# Side-chain changes in a minibinder against a Paracoccus cyclic nucleotide-binding domain

An arginine projects from a strand of the target, offering a positive charge beside a largely hydrophobic surface. The target is a cyclic nucleotide-binding domain-containing protein from Paracoccus, possibly just one domain of it, and the binder is a 69-residue minibinder. Every structure and every effect on binding described here is predicted by computation, not measured.

Target sequence: MSHRLTELHRRIAGQSRLFAGLPAGMTDRLLDSAQVLRLARGQALFHQGDPATAIHIMAEGWVKLYRIAPNGAEAVVGVMTRGQSFGEPIALRRADYPVSAEASTASEVVALPAQAFAEPAASRFPEAASSILWRPSCTCKALASRSSS

Starting binder sequence: SSEEFRFIKEAVEPQLKIMEEKGVKPTEENIEAYVEFVIEMYGLDPNNKEEFKKIGLEVLEKFKKENSQ

Predicted structure:
């Protein structure tokens, strides 16, 4: 069993907006810390309430996001597909996942330990630690780099 | 803020398209839950939660009208 990223995994994950604006070579160094998780259809990636310790990037397949209401009812929240990243702001705050994630098809997910991402970014670009919490509508690190303002 | 409101629109619109493609029928409850997920996962201002939900539901309504023909 191999958790090592292939070149295809690295290409797909490296195109994520999560890495936009990082210095040359930093994306590769961060991906060196990552593992690939292989999920069968129906297998959970994480459960609602689990501590968030990794940033996830879809490399293959589909993941369904859902919540369980206090009364036990399940509600689909959304779906994540190839190239999308999720969990970065929650993992960096060390919060709990607000939804469950389950593979809808056989899937491959790049898992990047959040600590690996926060430390290099903080040490090289103090304002870039804020940029890890990027909003999808923000296409550049300028909004994240305004953390002092 | 207006950027966060735009962000909600940009998050909900493609999600509805993906849901349709995957046979996941969107409901008001789904979209409200997705908006809450977006607020929490991307660190939007929770004081605007109800307005964010309203925007998400407006996007859903527009989507349903465009697909009711």
């Amino acid at each position: 069993m191999s958790h090592r990223l292939t070149e295809l995994h690295r290409r797909i994950a490296g195109q994520s907006r999560l890495f936009a604006g990082l210095p040359a070579g930093m994306t590769d160094r961060l991906l060196d810390s990552a593992q690939v998780l292989r999920l069968a259809r129906g297998q959970a990636l994480f459960h609602q309430g689990d501590p968030a310790t990794a940033i996830h990037i879809m490399a293959e397949g589909w993941v369904k996001l859902y919540r369980i209401a206090p009364n036990g009812a399940e509600a689909v929240v959304g779906v994540m597909t190839r190239g999308q990243s999720f969990g970065e702001p929650i993992a960096l705050r060390r919060a709990d996942y607000p939804v469950s994630a389950e593979a809808s098809t056989a899937s491959e997910v790049v898992a990047l330990p959040a600590q690996a991402f926060a430390e290099p970014a903080a040490s090289r670009f103090p304002e870039a630690a804020s940029s890890i919490l990027w909003r999808p509508s923000c296409t550049c690190k300028a909004l994240a780099s305004r953390s002092s303002s | 803020s207006s950027e966060e409101f735009r962000f909600i629109k940009e998050a909900v619109e493609p999600q509805l398209k993906i849901m349709e493609e995957k046979g996941v029928k969107p409901t008001e409850e789904n979209i409200e839950a997705y908006v809450e997920f977006v607020i929490e996962m991307y660190g939007l201002d929770p004081n605007n939660k109800e307005e964010f939900k309203k925007i998400g539901l407006e996007v859903l309504e527009k989507f349903k009208k465009e697909n009711s023909q």

That arginine, Arg67, initially forms a salt bridge with binder Glu36. The binder's first helix meets target Trp62, Gly78 and Val79, while its second runs from target Val76 and Val77 across to Pro89, Ile90, Arg93 and Pro98. Each mutant is built on and compared with the current lead, the best design up to that point.

## 1. N30S and E40Y

With N30S and E40Y, both in the second helix, the mutant is a better predicted binder and becomes the current lead. Binder Tyr40 keeps the glutamate's backbone hydrogen bond to target Arg93 and its contact with Pro98, adding packing against Ile90 and a hydrogen bond to the Asp96 backbone. Binder Ser30 gives up the asparagine's hydrogen bond to the target Val76 backbone, and the pose shifts. A ring with a polar tip plausibly suits the mixed surface around position 40, though the two changes are not separated.

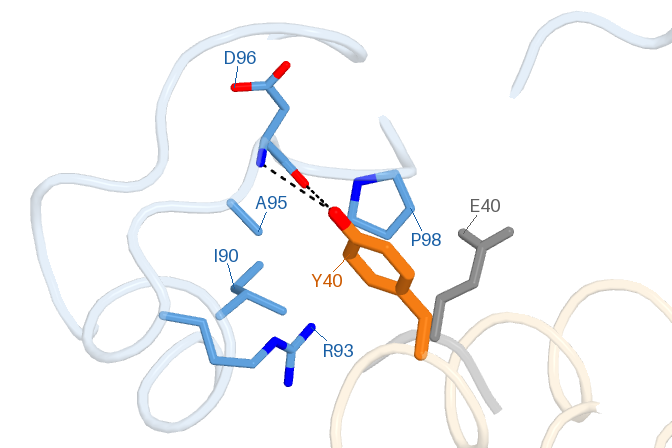
E40Y beside target Ile90, Arg93, Asp96 and Pro98, with the old side chain gray, the new one orange and target residues blue. The close-ups each come from a single predicted structure, whose polar contacts are dashed; the description keeps to bonds found in a majority of the models.

## 2. A11K, Y34W and F37Y

The calculation favors A11K, Y34W and F37Y together, and all are carried forward. In the second helix, the broader ring of Trp34 extends the tyrosine's contact with target Val77 to Gly78 and Met80. Binder Tyr37 covers the same target residues as phenylalanine: Leu65, Val77, Pro98 and Val99. Position 11, in the first helix, makes no lasting contact before or after. The binder repositions, bringing its Glu3 and Phe7 against target Trp134. Wider nonpolar coverage may explain the gain, but no single change can be credited.

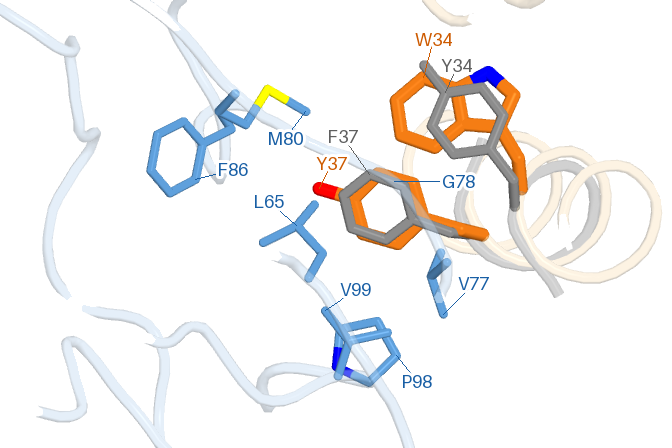
F37Y and Y34W among target Leu65, Val77, Gly78, Met80, Pro98 and Val99.

## 3. G43E

G43E, in the loop after the second helix, gives a better predicted binder and is kept. The glycine had no persistent target contact, whereas Glu43 lies against target Arg93 in an adjusted pose. An acidic side chain probably complements this arginine-bearing edge, outweighing the lost contacts of binder Glu3 with target Trp134 and binder Met41 with target Pro98.

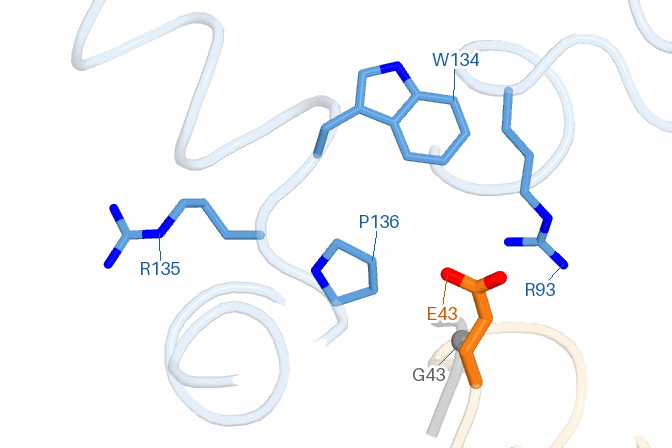
G43E near target Arg93, Trp134 and Arg135.

## 4. E36F and E43F

The pair E36F and E43F is strongly disfavored by the calculation and is dropped. Binder Phe36 loses the salt bridge to target Arg67 and finds no stable replacement, while binder Phe43 leaves target Arg93 for Cys140. As the pose moves, binder Trp34 and Tyr37 both lose target Val77. Added hydrophobic bulk apparently cannot replace acids that face arginines.

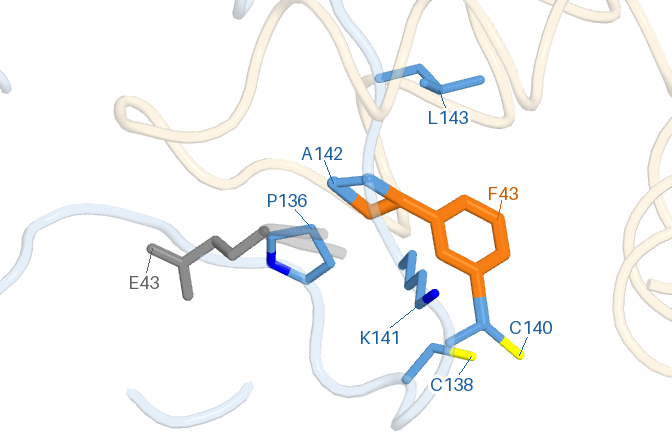
E43F near target Cys140 and Lys141, with the old binder laid onto the new pose.

## 5. E36K

E36K alone makes a much poorer predicted binder, so the current lead stands. The salt bridge from the second helix to target Arg67 disappears, and the lysine only grazes that residue. Binder Ala33 now touches the arginine, but this is evidently little compensation for replacing an attracting charge with a repelling one.

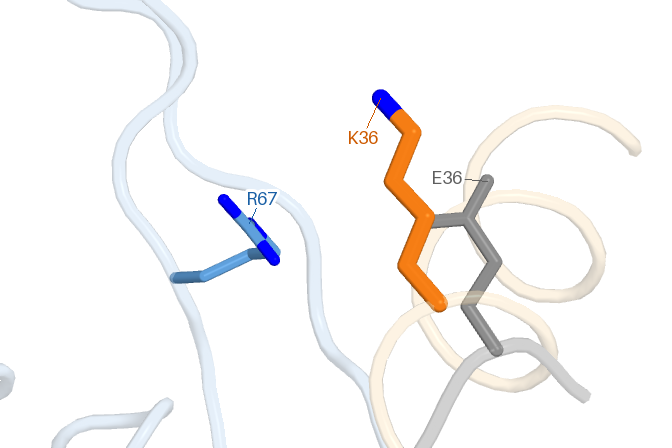
E36K beside target Arg67.

## 6. S30Y and A33M

Combining S30Y with A33M is heavily disfavored by the calculation, and neither is kept. In the current lead's second helix, Ser30 skims target Val76 and Val77, and Ala33 rests on Val77. The mutant cannot be placed on the target with confidence, so its contacts are unknown. Crowding by the larger side chains is a possible cause.

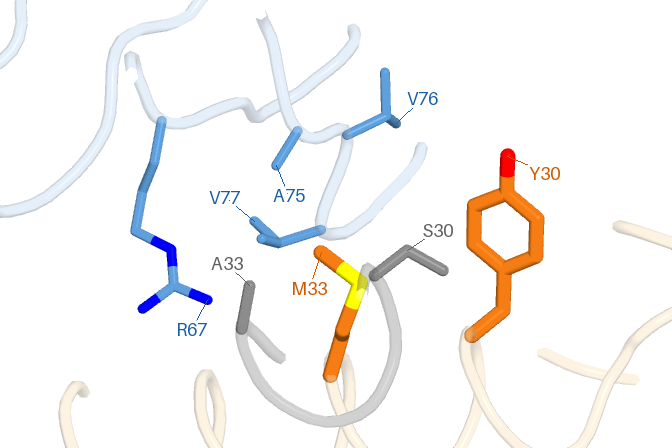
A33M and S30Y with target Arg67, Ala75, Val76 and Val77.

## 7. Q15L and K22M

Q15L with K22M, both in the first helix, yields a far poorer predicted binder and is set aside. Binder Gln15 lay against target Gly78 and hydrogen-bonded to the Val79 backbone; leucine cannot form that bond and scarcely reaches the strand. Binder Met22 keeps the lysine's contact with target Trp62 but loses Thr81. The missing hydrogen bond is a likely cost, although either change could contribute.

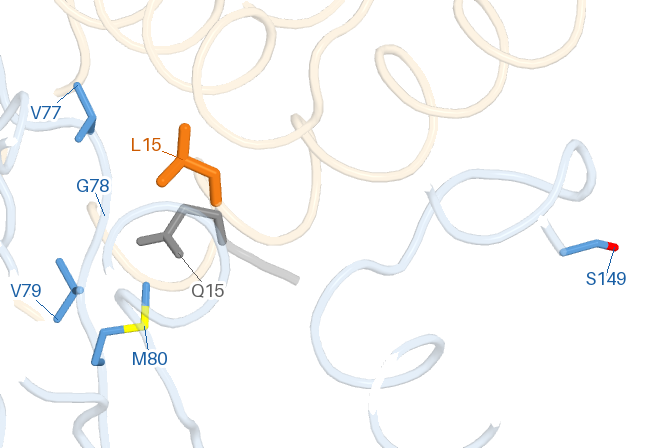
Q15L beside target Val77, Gly78 and Val79.

## 8. F7E and Y40A

The calculation strongly disfavors F7E with Y40A, leaving the current lead in place. Binder Ala40 loses the tyrosine's packing on target Ile90 and Pro98 and the hydrogen bonds to Arg93 and Asp96. In the first helix, Phe7 has no consistent contact by this stage, and Glu7 merely brushes target Ile132. Removing the tyrosine therefore seems the likelier cause.

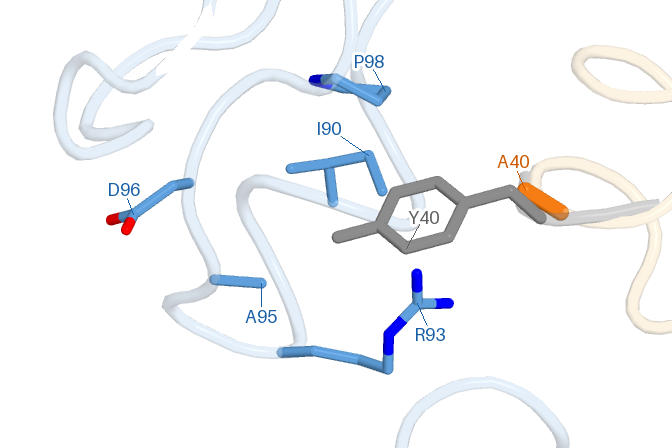
Y40A among target Ile90, Arg93, Asp96 and Pro98.

## 9. I18L and M19K

I18L and M19K, neighbors in the first helix, produce a better predicted binder that takes over as the current lead. Binder Leu18 sits against target Val79, as isoleucine did. Where methionine made only glancing contact, binder Lys19 packs against target Val79 and hydrogen-bonds to the Val77 backbone. Lysine's long aliphatic stem and terminal amine plausibly suit a strand offering both nonpolar surface and backbone carbonyls, though the leucine may also help.

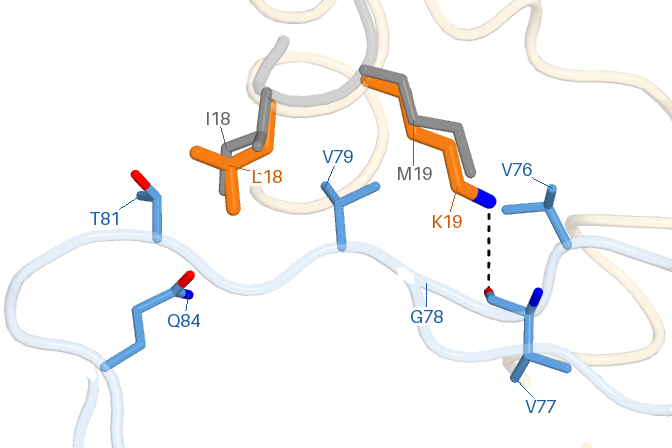
M19K and I18L beside target Val77, Gly78 and Val79.

## 10. P14R and A33L

P14R with A33L leaves predicted binding about the same, and the pair is not adopted. In the first helix, Arg14 comes marginally into contact with target Gln84, where proline had no regular partner. Binder Leu33 meets target Val77, as alanine did. A shift in pose adds first-helix contacts with target Trp62, Val79 and Gln84 but removes the hydrogen bonds from binder Lys19 and Tyr40 to the target backbone. These gains and losses may cancel.

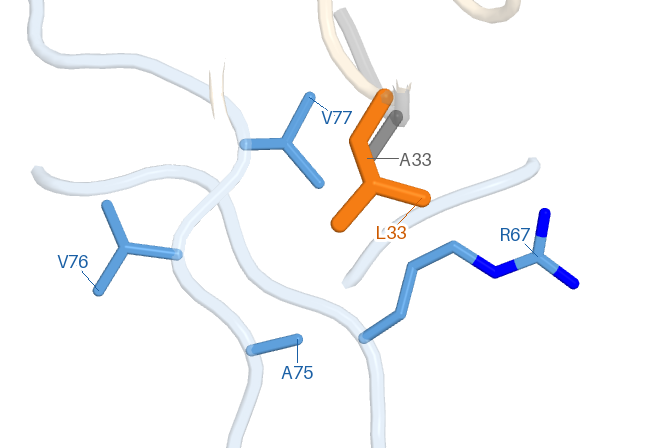
A33L near target Arg67, Val76 and Val77.

## 11. S30T and E36D

A mutant carrying S30T and E36D is a poorer predicted binder and is not retained. Binder Thr30, like serine, hardly engages target Val76 and Val77, and binder Asp36 preserves the salt bridge to target Arg67. The contacts do not readily explain the decline. The shorter acid may pair less comfortably, or the branched threonine may suit the second helix less well.

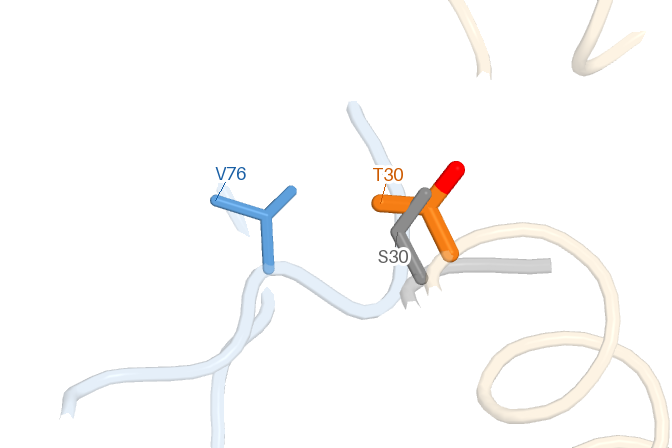
S30T beside target Val76.

## 12. L18I and Y37S

L18I together with Y37S is sharply disfavored by the calculation and is discarded. Binder Ser37 is too small to cover target Leu65, Val77, Pro98 and Val99 as the ring did. Nearby, binder Trp34 loses target Met80 and binder Tyr40 loses target Ile90. Binder Ile18 keeps target Val79 and adds Thr81 and Gln84, so the vacated hydrophobic patch is the more probable explanation.

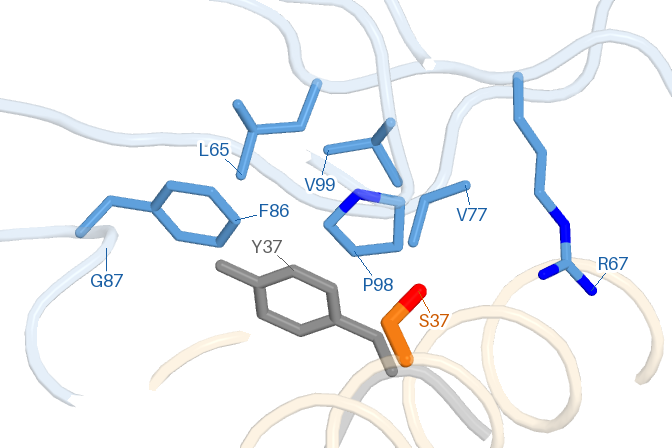
Y37S among target Leu65, Val77, Pro98 and Val99.

## 13. A33L

On its own, A33L gives a poorer predicted binder, and alanine stays. Both side chains contact target Val77 from the second helix, so the contacts leave the result unexplained. Leucine may fit awkwardly here, a cost that P14R could have offset in mutant 10.

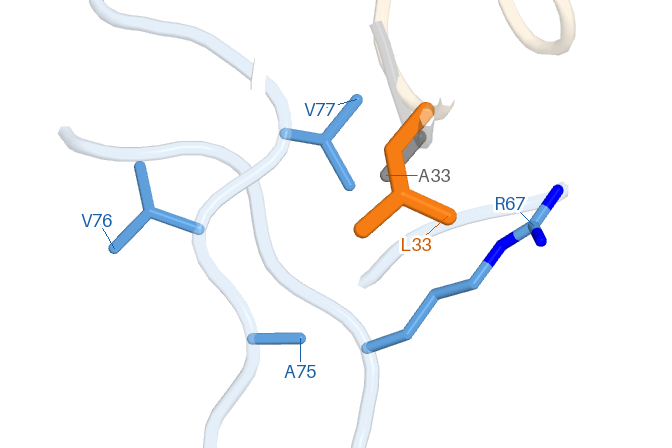
A33L with target Arg67, Ala75, Val76 and Val77.

## 14. E4Q and V24F

The calculation disfavors E4Q with V24F, and the current lead is unchanged. Position 4, in the first helix, has no sustained contact in either form. In the loop between the first two helices, Phe24 exchanges the valine's contact with target Trp62 for Val79, while binder Leu18 and Glu21 now meet Trp62. This reshuffling offers no clear reason for the loss.

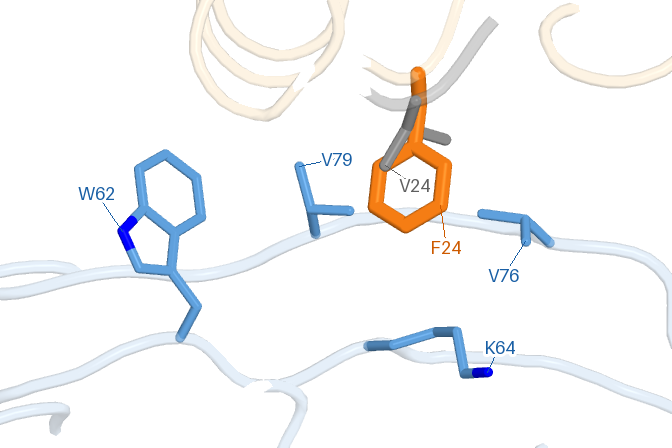
V24F near target Trp62, Val76 and Val79.

## 15. K19E and Y40V

K19E plus Y40V is a much poorer predicted binder and goes no further. Binder Glu19 still touches target Val79 but cannot donate the lysine's hydrogen bond to the Val77 backbone. Binder Val40 retains target Pro98 and the backbone hydrogen bond to Arg93, yet loses Ile90 and Asp96. The pose shifts, and weakened attachment of both helices may be responsible.

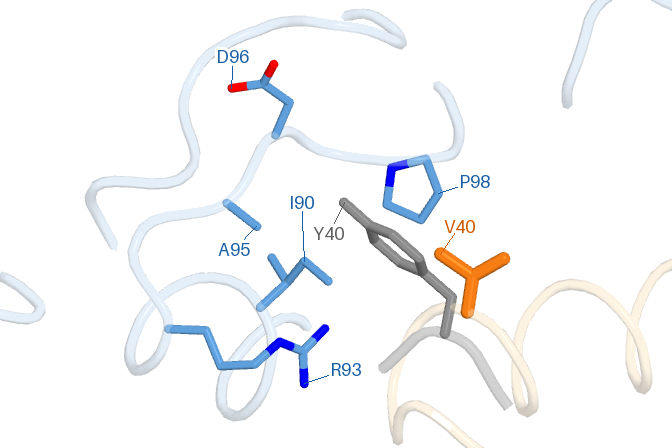
Y40V among target Ile90, Arg93, Asp96 and Pro98.

## 16. L18Y and E43R

L18Y and E43R are strongly disfavored by the calculation, and both are rejected. In the current lead, binder Glu43 forms salt bridges with target Arg93 and Arg135; Arg43 instead puts a positive charge near both. Binder Tyr18 trades target Val79 for Trp62, Thr81 and Gln84, and in the altered pose binder Tyr40 loses its bond to target Asp96. Repulsion is a likely contributor, although it is not isolated.

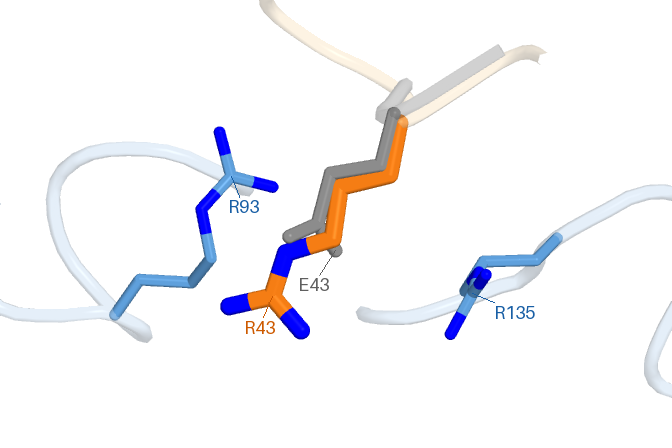
E43R beside target Arg93 and Arg135.

## 17. F7Y and S30N

With F7Y and S30N, predicted binding is essentially unchanged, and the current lead is retained. Binder Tyr7, like phenylalanine, has no dependable target contact. Binder Asn30 only brushes target Val76 and Val77, as serine does, without recovering its original hydrogen bond. Binder Leu18 gains target Thr81, while binder Tyr40 loses its bond to target Asp96. The result suggests that Ser30 is not essential.

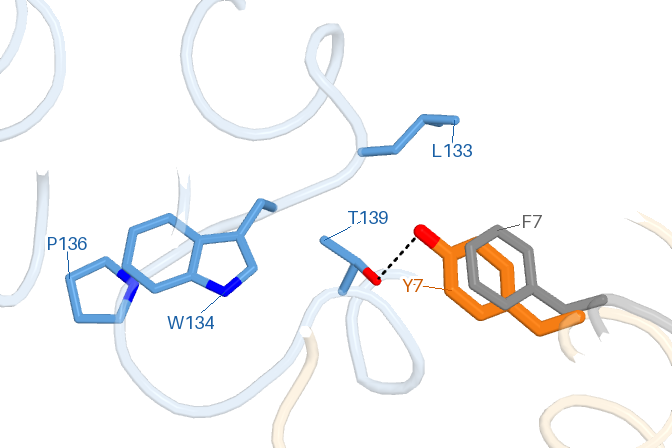
F7Y near target Leu133, Trp134, Pro136 and Thr139.

## What the target wants from a binder

The best design overall is mutant 9, which carries A11K, I18L, M19K, N30S, Y34W, F37Y, E40Y and G43E. It is a far better predicted binder than the starting design, with a confidently modelled interface.

Final binder sequence: SSEEFRFIKEKVEPQLKLKEEKGVKPTEESIEAWVEYVIYMYELDPNNKEEFKKIGLEVLEKFKKENSQ

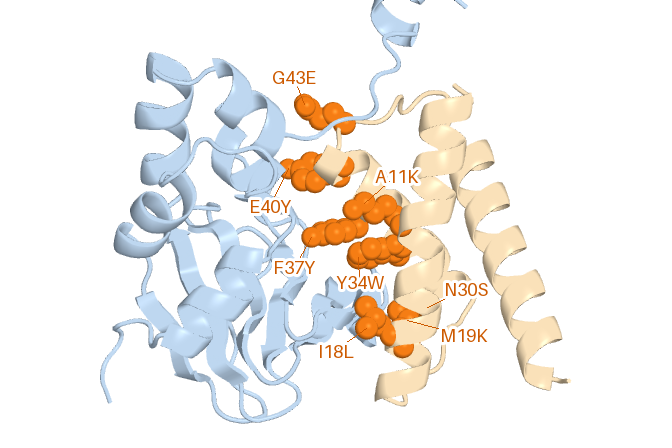
The whole final complex, with the target pale blue, the binder pale orange and side chains that differ from the start as orange spheres.

The predictions favor an aromatic face on the binder's second helix: Trp34 over target Val77, Gly78 and Met80; Tyr37 over target Leu65, Val77, Pro98 and Val99; and Tyr40 against target Ile90 and Pro98, with its hydroxyl available to the Asp96 backbone. Binder Met41 and Tyr42 extend this face to target Pro89.

They also favor acids at either side, with binder Glu36 facing target Arg67 and binder Glu43 facing target Arg93 and Arg135. Along the first helix, the preferred designs use hydrogen-bond donors, Gln15 and Lys19, to reach the backbone of target Val79 and Val77.

The calculations argue against a positive charge or phenylalanine at binder positions 36 and 43, small side chains at 37 and 40, loss of the donors at 15 and 19, and added bulk at 33. Most of these preferences are inferred from combined changes; only the benefit of G43E and the costs of E36K and A33L are predicted in isolation.